# Side-chain variants of a minibinder against DOPA 4,5-dioxygenase

The target was a bacterial DOPA 4,5-dioxygenase.

Target sequence: MSNVRTIRYYHAHLYYHDEQSLEQAHRLAAECAERFEVRVGRFHRQPVGPHPCWSCQLSFAPQSFGDIVPWLAIHRGDLDIFVHLGTDDDLFDHTQGVIWLGRSHPLKLEQFRQHRQG

Starting binder sequence: MSKKFKFRYKKDGKIYVAELPDEGIREFAEKKPKDQEYVSFLDYFYKRHKNDPELMKKLEKQIEWIIEDLREDGEDVELLEQ

The predicted pose of the binder on its target:
């Protein structure tokens, strides 16, 4: 069992794999930002960090979760979205603290295991 | 008229100035791949909402966050007043 943790933020990573789905991600992010308080990150054109494809990070406060995540589920179209909570434990955040909208994808988790003490 | 946002961007010893909604951001994006990663999102948002002051405040905040992201990546970026 994981320890109880304080959720400090959420990330939603919009996944895409080509210029067409990148354009869909741009529109989704813009529509999300016009409705909610969300920080829109870089639109990567290569896999970065734990993500197996191209992605863009959306960051938002925990009090916005109940508004943003259902909205994303409704408006994502064909995009898969990796949602995770943000705590002081990156491995927990990317394993147990996850929500997939659409299809799930294998994550590259090795960087998080090297930092684990327990 | 429409509000312009300027920020100074330093890369490889050169100083660049980007403007929104003008071609400034596209110019930097074409020369700096990281800047291209925001252009379509910002352009889309601006074109839809340029006449809505509340949404333009959101655009201003996104630009501030982009500058923070670029600085975290080691870019020498500064928001210029206009």
């Amino acid at each position: 069992m994981s320890n109880v943790r304080t959720i400090r933020y959420y990330h939603a990573h919009l996944y895409y794999h080509d210029e067409q789905s990148l354009e869909q991600a741009h529109r989704l992010a813009a529509e999300c930002a016009e409705r909610f308080e969300v920080r829109v990150g870089r639109f990567h054109r290569q896999p970065v960090g734990p993500h197996p494809c191209w992605s863009c990070q959306l960051s938002f406060a925990p009090q916005s979760f109940g508004d943003i995540v259902p909205w994303l589920a409704i408006h994502r179209g064909d995009l898969d979205i990796f949602v995770h909570l943000g705590t002081d434990d990156d491995l927990f955040d990317h394993t147990q603290g996850v929500i997939w909208l659409g299809r799930s994808h294998p994550l590259k988790l090795e960087q998080f295991r090297q930092h684990r003490q327990g | 008229m429409s509000k312009k946002f300027k920020f100074r961007y330093k890369k490889d010893g050169k100083i660049y100035v980007a403007e929104l909604p003008d071609e400034g951001i596209r110019e930097f994006a074409e020369k700096k791949p990281k800047d291209q990663e925001y252009v379509s999102f910002l352009d889309y948002f601006y074109k839809r909402h340029k006449n809505d002051p509340e949404l333009m405040k959101k655009l201003e905040k996104q630009i501030e966050w982009i500058i923070e992201d670029l600085r975290e990546d080691g870019e020498d970026v500064e928001l210029l007043e206009q």

All structures and changes in binding described here were predicted by computation, and none was checked by experiment.

## Trial 1: Y44Q and H49N

The binder's Tyr44 lay against target Arg27 and Ala30 and hydrogen-bonded to Glu31, while its His49 hydrogen-bonded to target Glu34. Replacing both left predicted binding about the same, and the starting design remained the incumbent. Gln44 bonded to target Glu23 instead, Asn49 kept the histidine's contacts, and salt bridges appeared to target Arg42 and Arg45. These gains may have offset the lost aromatic packing.

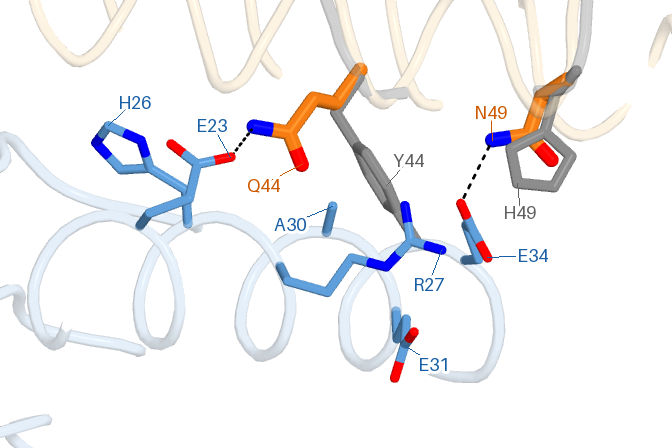
Y44Q and H49N near target Glu23, Arg27, Ala30, Glu31 and Glu34, with old side chains gray, new ones orange and target residues blue. These views use one predicted model apiece and draw its polar contacts as dashes; the text follows the consensus of the predictions, so the two can differ.

## Trial 2: K34S and F41E

Lys34, in a binder loop, had no persistent target contact, whereas Phe41 of helix 2 nestled among target Ala29, Ala30, Val40 and Phe43. The pair was predicted to weaken binding greatly. No reliable bound arrangement emerged, probably because a carboxylate is costly to bury in a nonpolar patch.

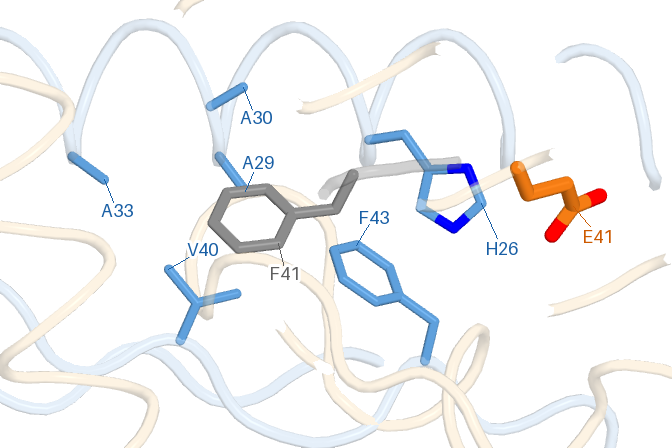
F41E overlaid on the incumbent's pose, with target Ala29, Ala30, Val40 and Phe43.

## Trial 3: S40Q and Q62F

Binder Ser40 only grazed target His26, while Gln62 of helix 3 hydrogen-bonded to the target backbone at Val38 and Val40. The modelled interface deteriorated sharply, and the binder could not be placed with confidence. A phenylalanine side chain cannot make those bonds, which offered a likely reason.

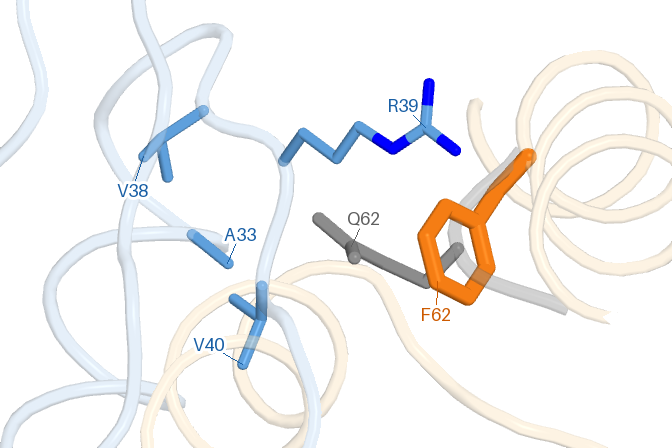
Q62F overlaid on the incumbent's pose, with target Val38 and Val40.

## Trial 4: P21S and K34D

These mutations replaced two binder loop residues that had no lasting hold on the target. Predicted binding was essentially unchanged, so neither was kept. The new residues were equally unengaged, which presumably allowed even a charge reversal to be tolerated.

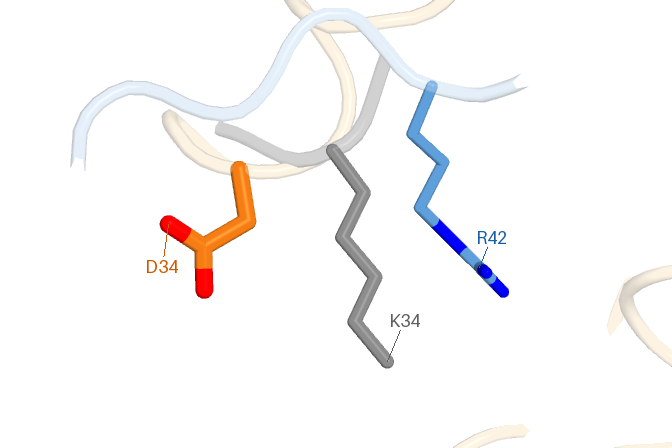
K34D near target Arg42.

## Trial 5: H49N and E68L

The binder's His49 bonded to target Glu34, and its Glu68 formed a salt bridge with target Arg39. This variant was predicted to bind far worse and had no dependable pose. Since H49N had been tolerated in trial 1, suspicion fell on the loss of the acid facing Arg39.

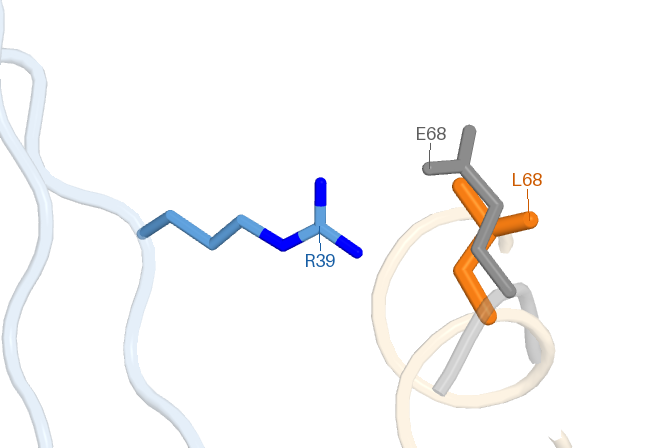
E68L overlaid on the incumbent's pose, with target Arg39.

## Trial 6: Q62K and W65E

On helix 3, Gln62 held the target's loop backbone and Trp65 rested on target Val38 and Arg39. Mutating them together was predicted to weaken binding severely, leaving the complex poorly defined. Lysine can donate hydrogen bonds but, unlike glutamine, cannot accept them, and glutamate lacks tryptophan's broad face. Either loss could have mattered.

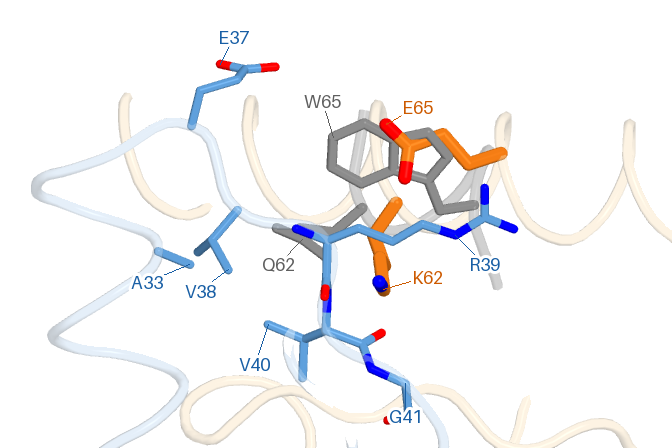
Q62K and W65E overlaid on the incumbent's pose, with target Val38, Arg39 and Val40.

## Trial 7: L55K and K58R

Binder Leu55 and Lys58 both leaned against target Glu34. With the two mutations, the modelled interface deteriorated. Yet Lys55 gained a salt bridge to Glu34, and Arg58 a hydrogen bond to the backbone of target Phe36. The contacts did not explain the decline, although placing a charge at a leucine site may have carried a desolvation cost.

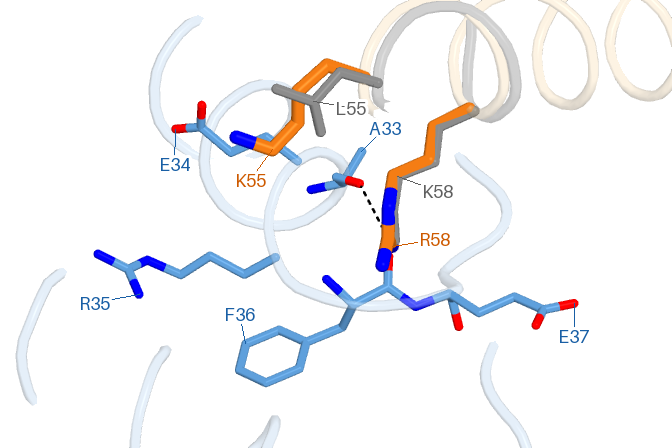
L55K and K58R beside target Glu34 and Phe36.

## Trial 8: A29L and D35G

Neither the binder's Ala29, in helix 1, nor its Asp35, in helix 2, made regular contact with the target. The mutations were predicted to strengthen binding, and this variant became the incumbent. Leu29 and Gly35 made no such contact either, so the benefit was presumably indirect, perhaps through internal packing or the way helix 2 began.

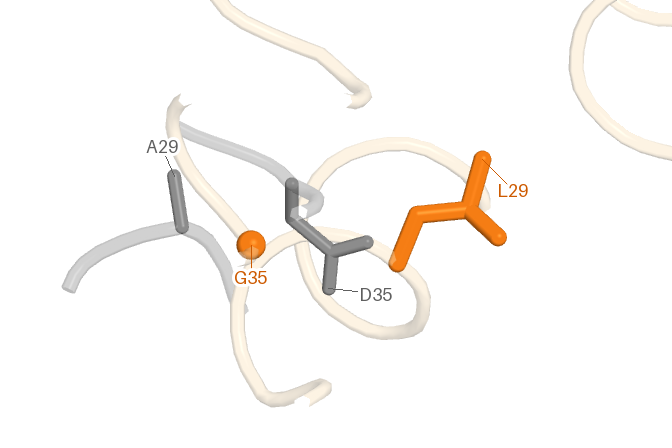
A29L and D35G, with no target residue near enough to be drawn.

## Trial 9: D22G and K34D

In the new incumbent, Asp22 of helix 1 had no target partner, and Lys34 lay near the like charge of target Arg42. The variant was predicted to bind worse, even though Asp34 formed a salt bridge with that arginine. Glycine may have destabilized helix 1, but the contacts themselves gave no explanation.

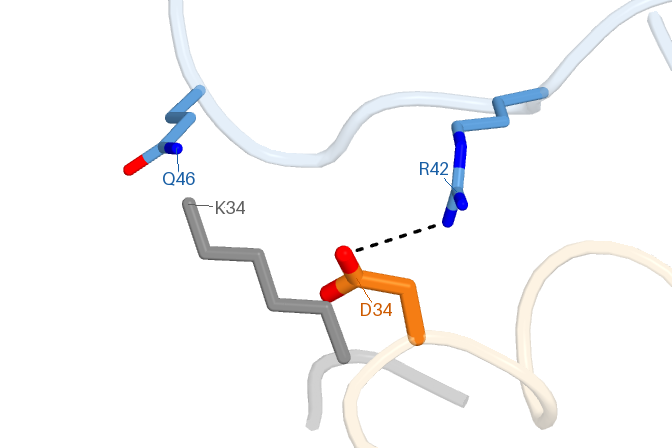
K34D with target Arg42 and Gln46.

## Trial 10: D22I and E37D

Binder Asp22 was mutated alongside binder Glu37, which lay against target Arg42 and Phe43 and shared a backbone hydrogen bond with the latter. The modelled interface improved, and both mutations were carried forward. Asp37 lost the backbone bond but kept the packing and formed a salt bridge with target Arg45, while Ile22 stayed unengaged. The gain could not be assigned to either alone.

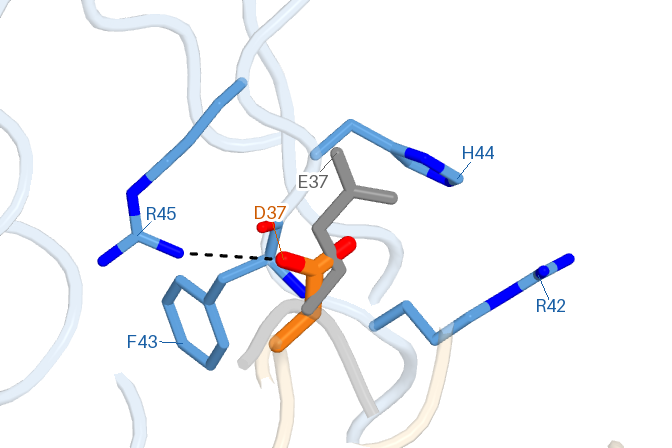
E37D beside target Arg42, Phe43 and Arg45.

## Trial 11: D37E and H49N

Binder Asp37, paired with target Arg45, reverted to glutamate, and His49, bonded to target Glu34, became asparagine. Predicted to bind better, this variant took over as the incumbent. The binder's Glu37 now formed a salt bridge with target Arg42, touched His44, and hydrogen-bonded to the backbone of Phe43 and Arg45. Asn49 preserved the contacts with Glu34. Glutamate's longer reach may have helped, though its effect was not isolated.

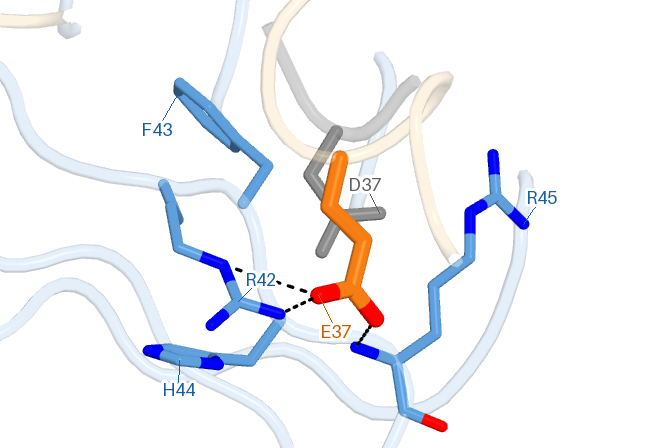
D37E beside target Arg42, Phe43, His44 and Arg45.

## Trial 12: A18V and K31E

The binder's Ala18, in strand 2, and Lys31, in helix 1, both lacked stable target contacts. Their replacement was predicted to weaken binding greatly. The new glutamate merely brushed target Arg42 and Arg45. Binder Glu37 lost its bridge to Arg42 and its hold on target Phe43, while contacts formed elsewhere with target His26 and Arg45. This suggested that changes outside the interface had shifted how the binder sat.

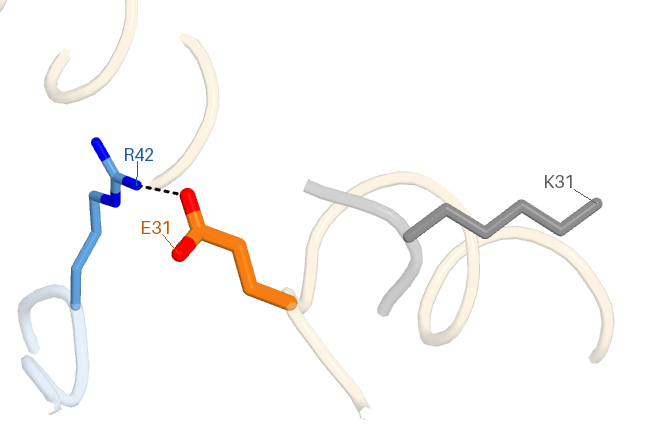
K31E near target Arg42, with the old binder overlaid on the new pose.

## Trial 13: F41Q and F45N

Binder Phe41 covered the target's nonpolar patch around Val40 and Phe43, and Phe45 lay on target Ala30, Ala33 and Glu34. With amides in place of both rings, the modelled interface deteriorated badly. Gln41 still reached Val40 and Phe43 and bonded to the backbone of target Gly41, but Asn45 scarcely met Ala30. The likely cost was the loss of hydrophobic cover over the target's helical alanines.

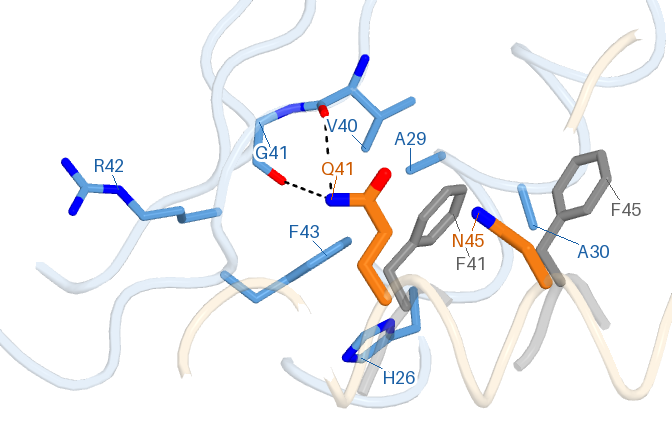
F41Q and F45N with target Ala29, Ala30, Val40, Gly41 and Phe43.

## Trial 14: E37K and D69Y

Two binder acids were replaced: Glu37, which engaged the target from Arg42 to Arg45, and Asp69, a salt-bridge partner of target Arg39. The result was predicted to bind much worse. Lys37 left that loop, making only a backbone hydrogen bond to target His26. Tyr69 hydrogen-bonded to Arg39 and packed along the loop, but apparently could not compensate for the loss of negative charge opposite the arginines.

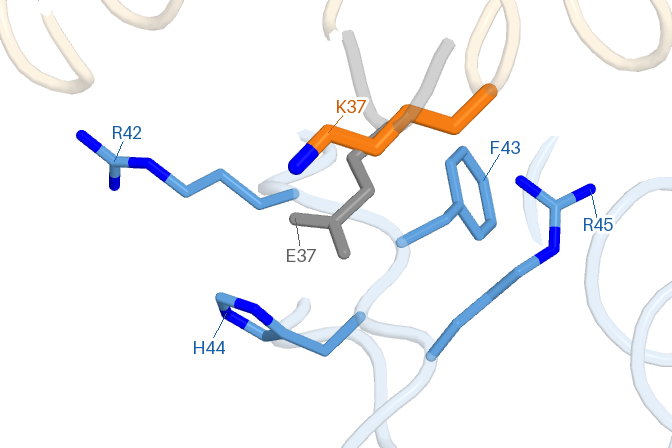
E37K with target Arg42, Phe43, His44 and Arg45.

## Trial 15: D69R and D73H

Asp69 and Asp73 of helix 3 formed salt bridges with target Arg39 and Arg42, respectively. The mutations were predicted to weaken binding drastically, and no trustworthy pose was found. Removing both acids and setting an arginine against arginines probably turned attraction into repulsion.

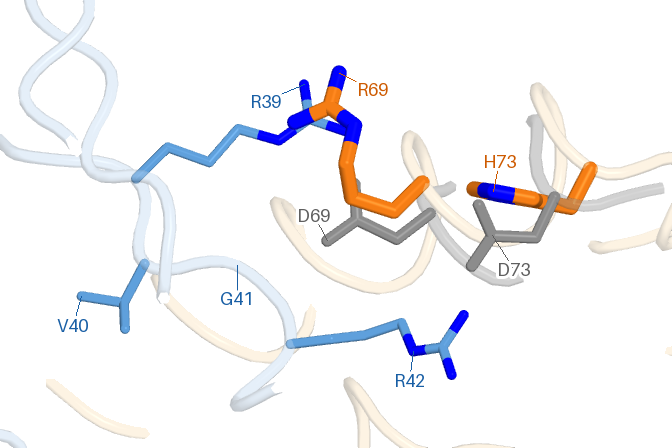
D69R and D73H overlaid on the incumbent's pose, with target Arg39 and Arg42.

## Trial 16: R48A and Q62M

The binder's Arg48 touched target Ala30 and paired with Glu34, while its Gln62 bonded to the target backbone. The modelled interface deteriorated steeply, leaving the binder's position uncertain. Alanine cannot form the salt bridge, nor methionine reproduce the amide's hydrogen bonds, so both may have contributed.

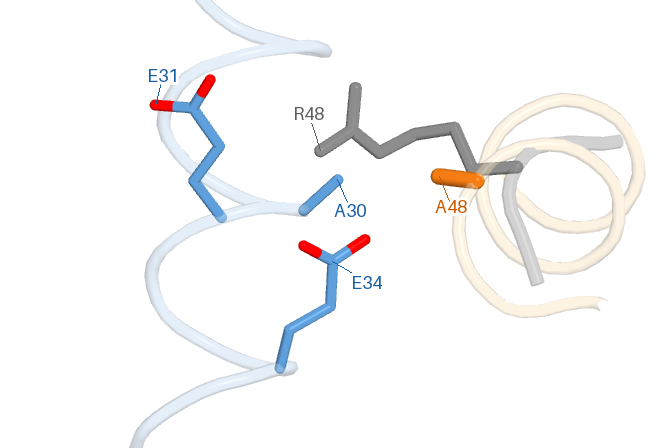
R48A overlaid on the incumbent's pose, with target Ala30, Glu31 and Glu34.

## Trial 17: N49H and W65I

Binder Asn49 hydrogen-bonded to target Glu34, and Trp65 spanned target Val38 and Arg39. The double mutant was predicted to bind far worse. His49 kept the Glu34 contacts, but Ile65 reached only Arg39. Despite new salt bridges elsewhere, binder Gln62 lost its bond to Val38 and binder Phe45 lost part of its packing. The large indole may therefore have supported its neighbours' contacts as well.

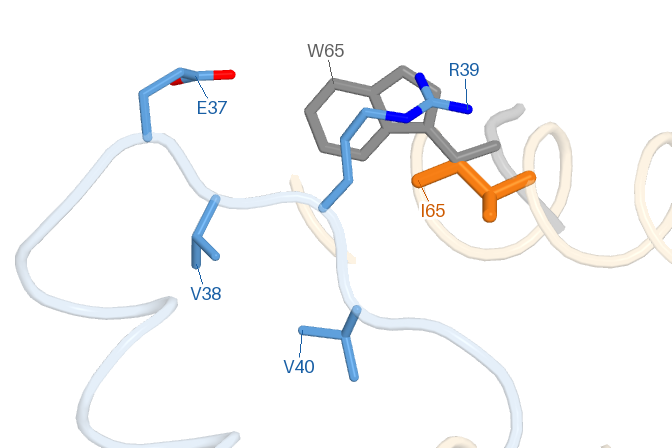
W65I beside target Val38 and Arg39.

## Trial 18: Y38Q and Q62W

The binder's Tyr38 rested on target Arg42, and its Gln62 gripped the backbone of target Val38 and Val40. Changing both was predicted to weaken binding greatly. Gln38 still touched Arg42, whereas Trp62 lay against target Ala33 and Val40 without the hydrogen bonds, and binder Trp65 lost contact with Val38. Bulk seemed a poor substitute for matched polar groups.

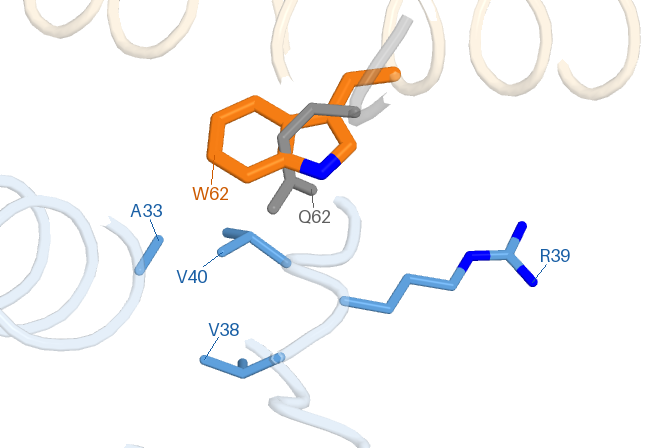
Q62W with target Ala33, Val38 and Val40.

## Trial 19: E37D and S40V

Binder Glu37 ran along the target from Arg42 to Arg45, and Ser40 hydrogen-bonded to target His26. The variant was predicted to bind about as well as the incumbent, which was retained. Asp37 kept the Arg42 salt bridge and the backbone bond to target Phe43 but gave up His44 and Arg45, and the new valine packed against His26. The preserved contacts were perhaps the more important ones.

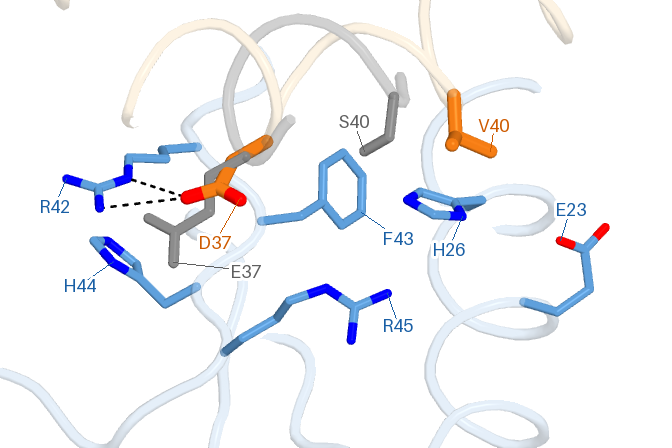
E37D and S40V with target His26, Arg42, Phe43, His44 and Arg45.

## The final design: D22I, A29L, D35G and H49N

The best design overall came from trial 11. It had a confidently modelled interface and was predicted to bind far better than the start.

Final binder sequence: MSKKFKFRYKKDGKIYVAELPIEGIREFLEKKPKGQEYVSFLDYFYKRNKNDPELMKKLEKQIEWIIEDLREDGEDVELLEQ

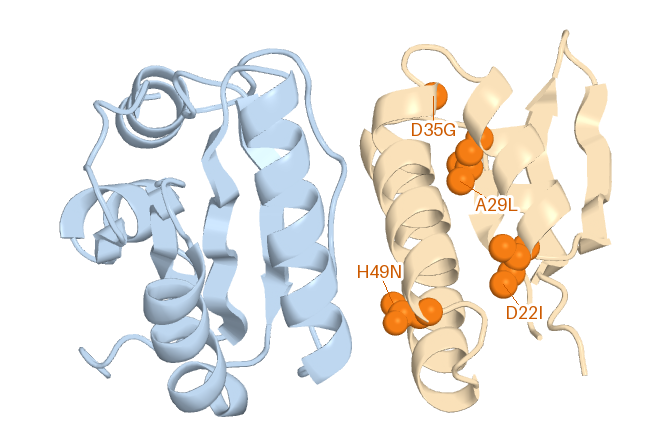
The final complex, with the target pale blue, the binder pale orange and side chains that differ from the start as orange spheres.

## What the target wanted from a binder

The predictions favored an interface carried by binder helices 2 and 3. Large nonpolar side chains, Phe41 and Phe45, covered the target's alanine-rich helix face and adjoining loop. Beside them, the binder's Gln62 offered an amide to the backbone of target Val38 and Val40, and its Trp65 laid a broad ring over Val38 and Arg39.

Around this centre, the favored charges complemented the target: acids at binder positions 37, 68, 69 and 73 faced target Arg39 and Arg42, and binder Arg48 faced target Glu34. Binder position 37 accepted either acid and position 49 either histidine or asparagine, while positions 40 and 44 also tolerated change. The binder's Ile22, Leu29 and Gly35 accompanied predicted gains without steady target contact.

Because mutations came in pairs, these individual roles remained inferences. The predictions argued against polar replacements for the central aromatics, a smaller residue at binder position 65, loss of the amide at 62, and removal or reversal of the acids facing the target's arginines.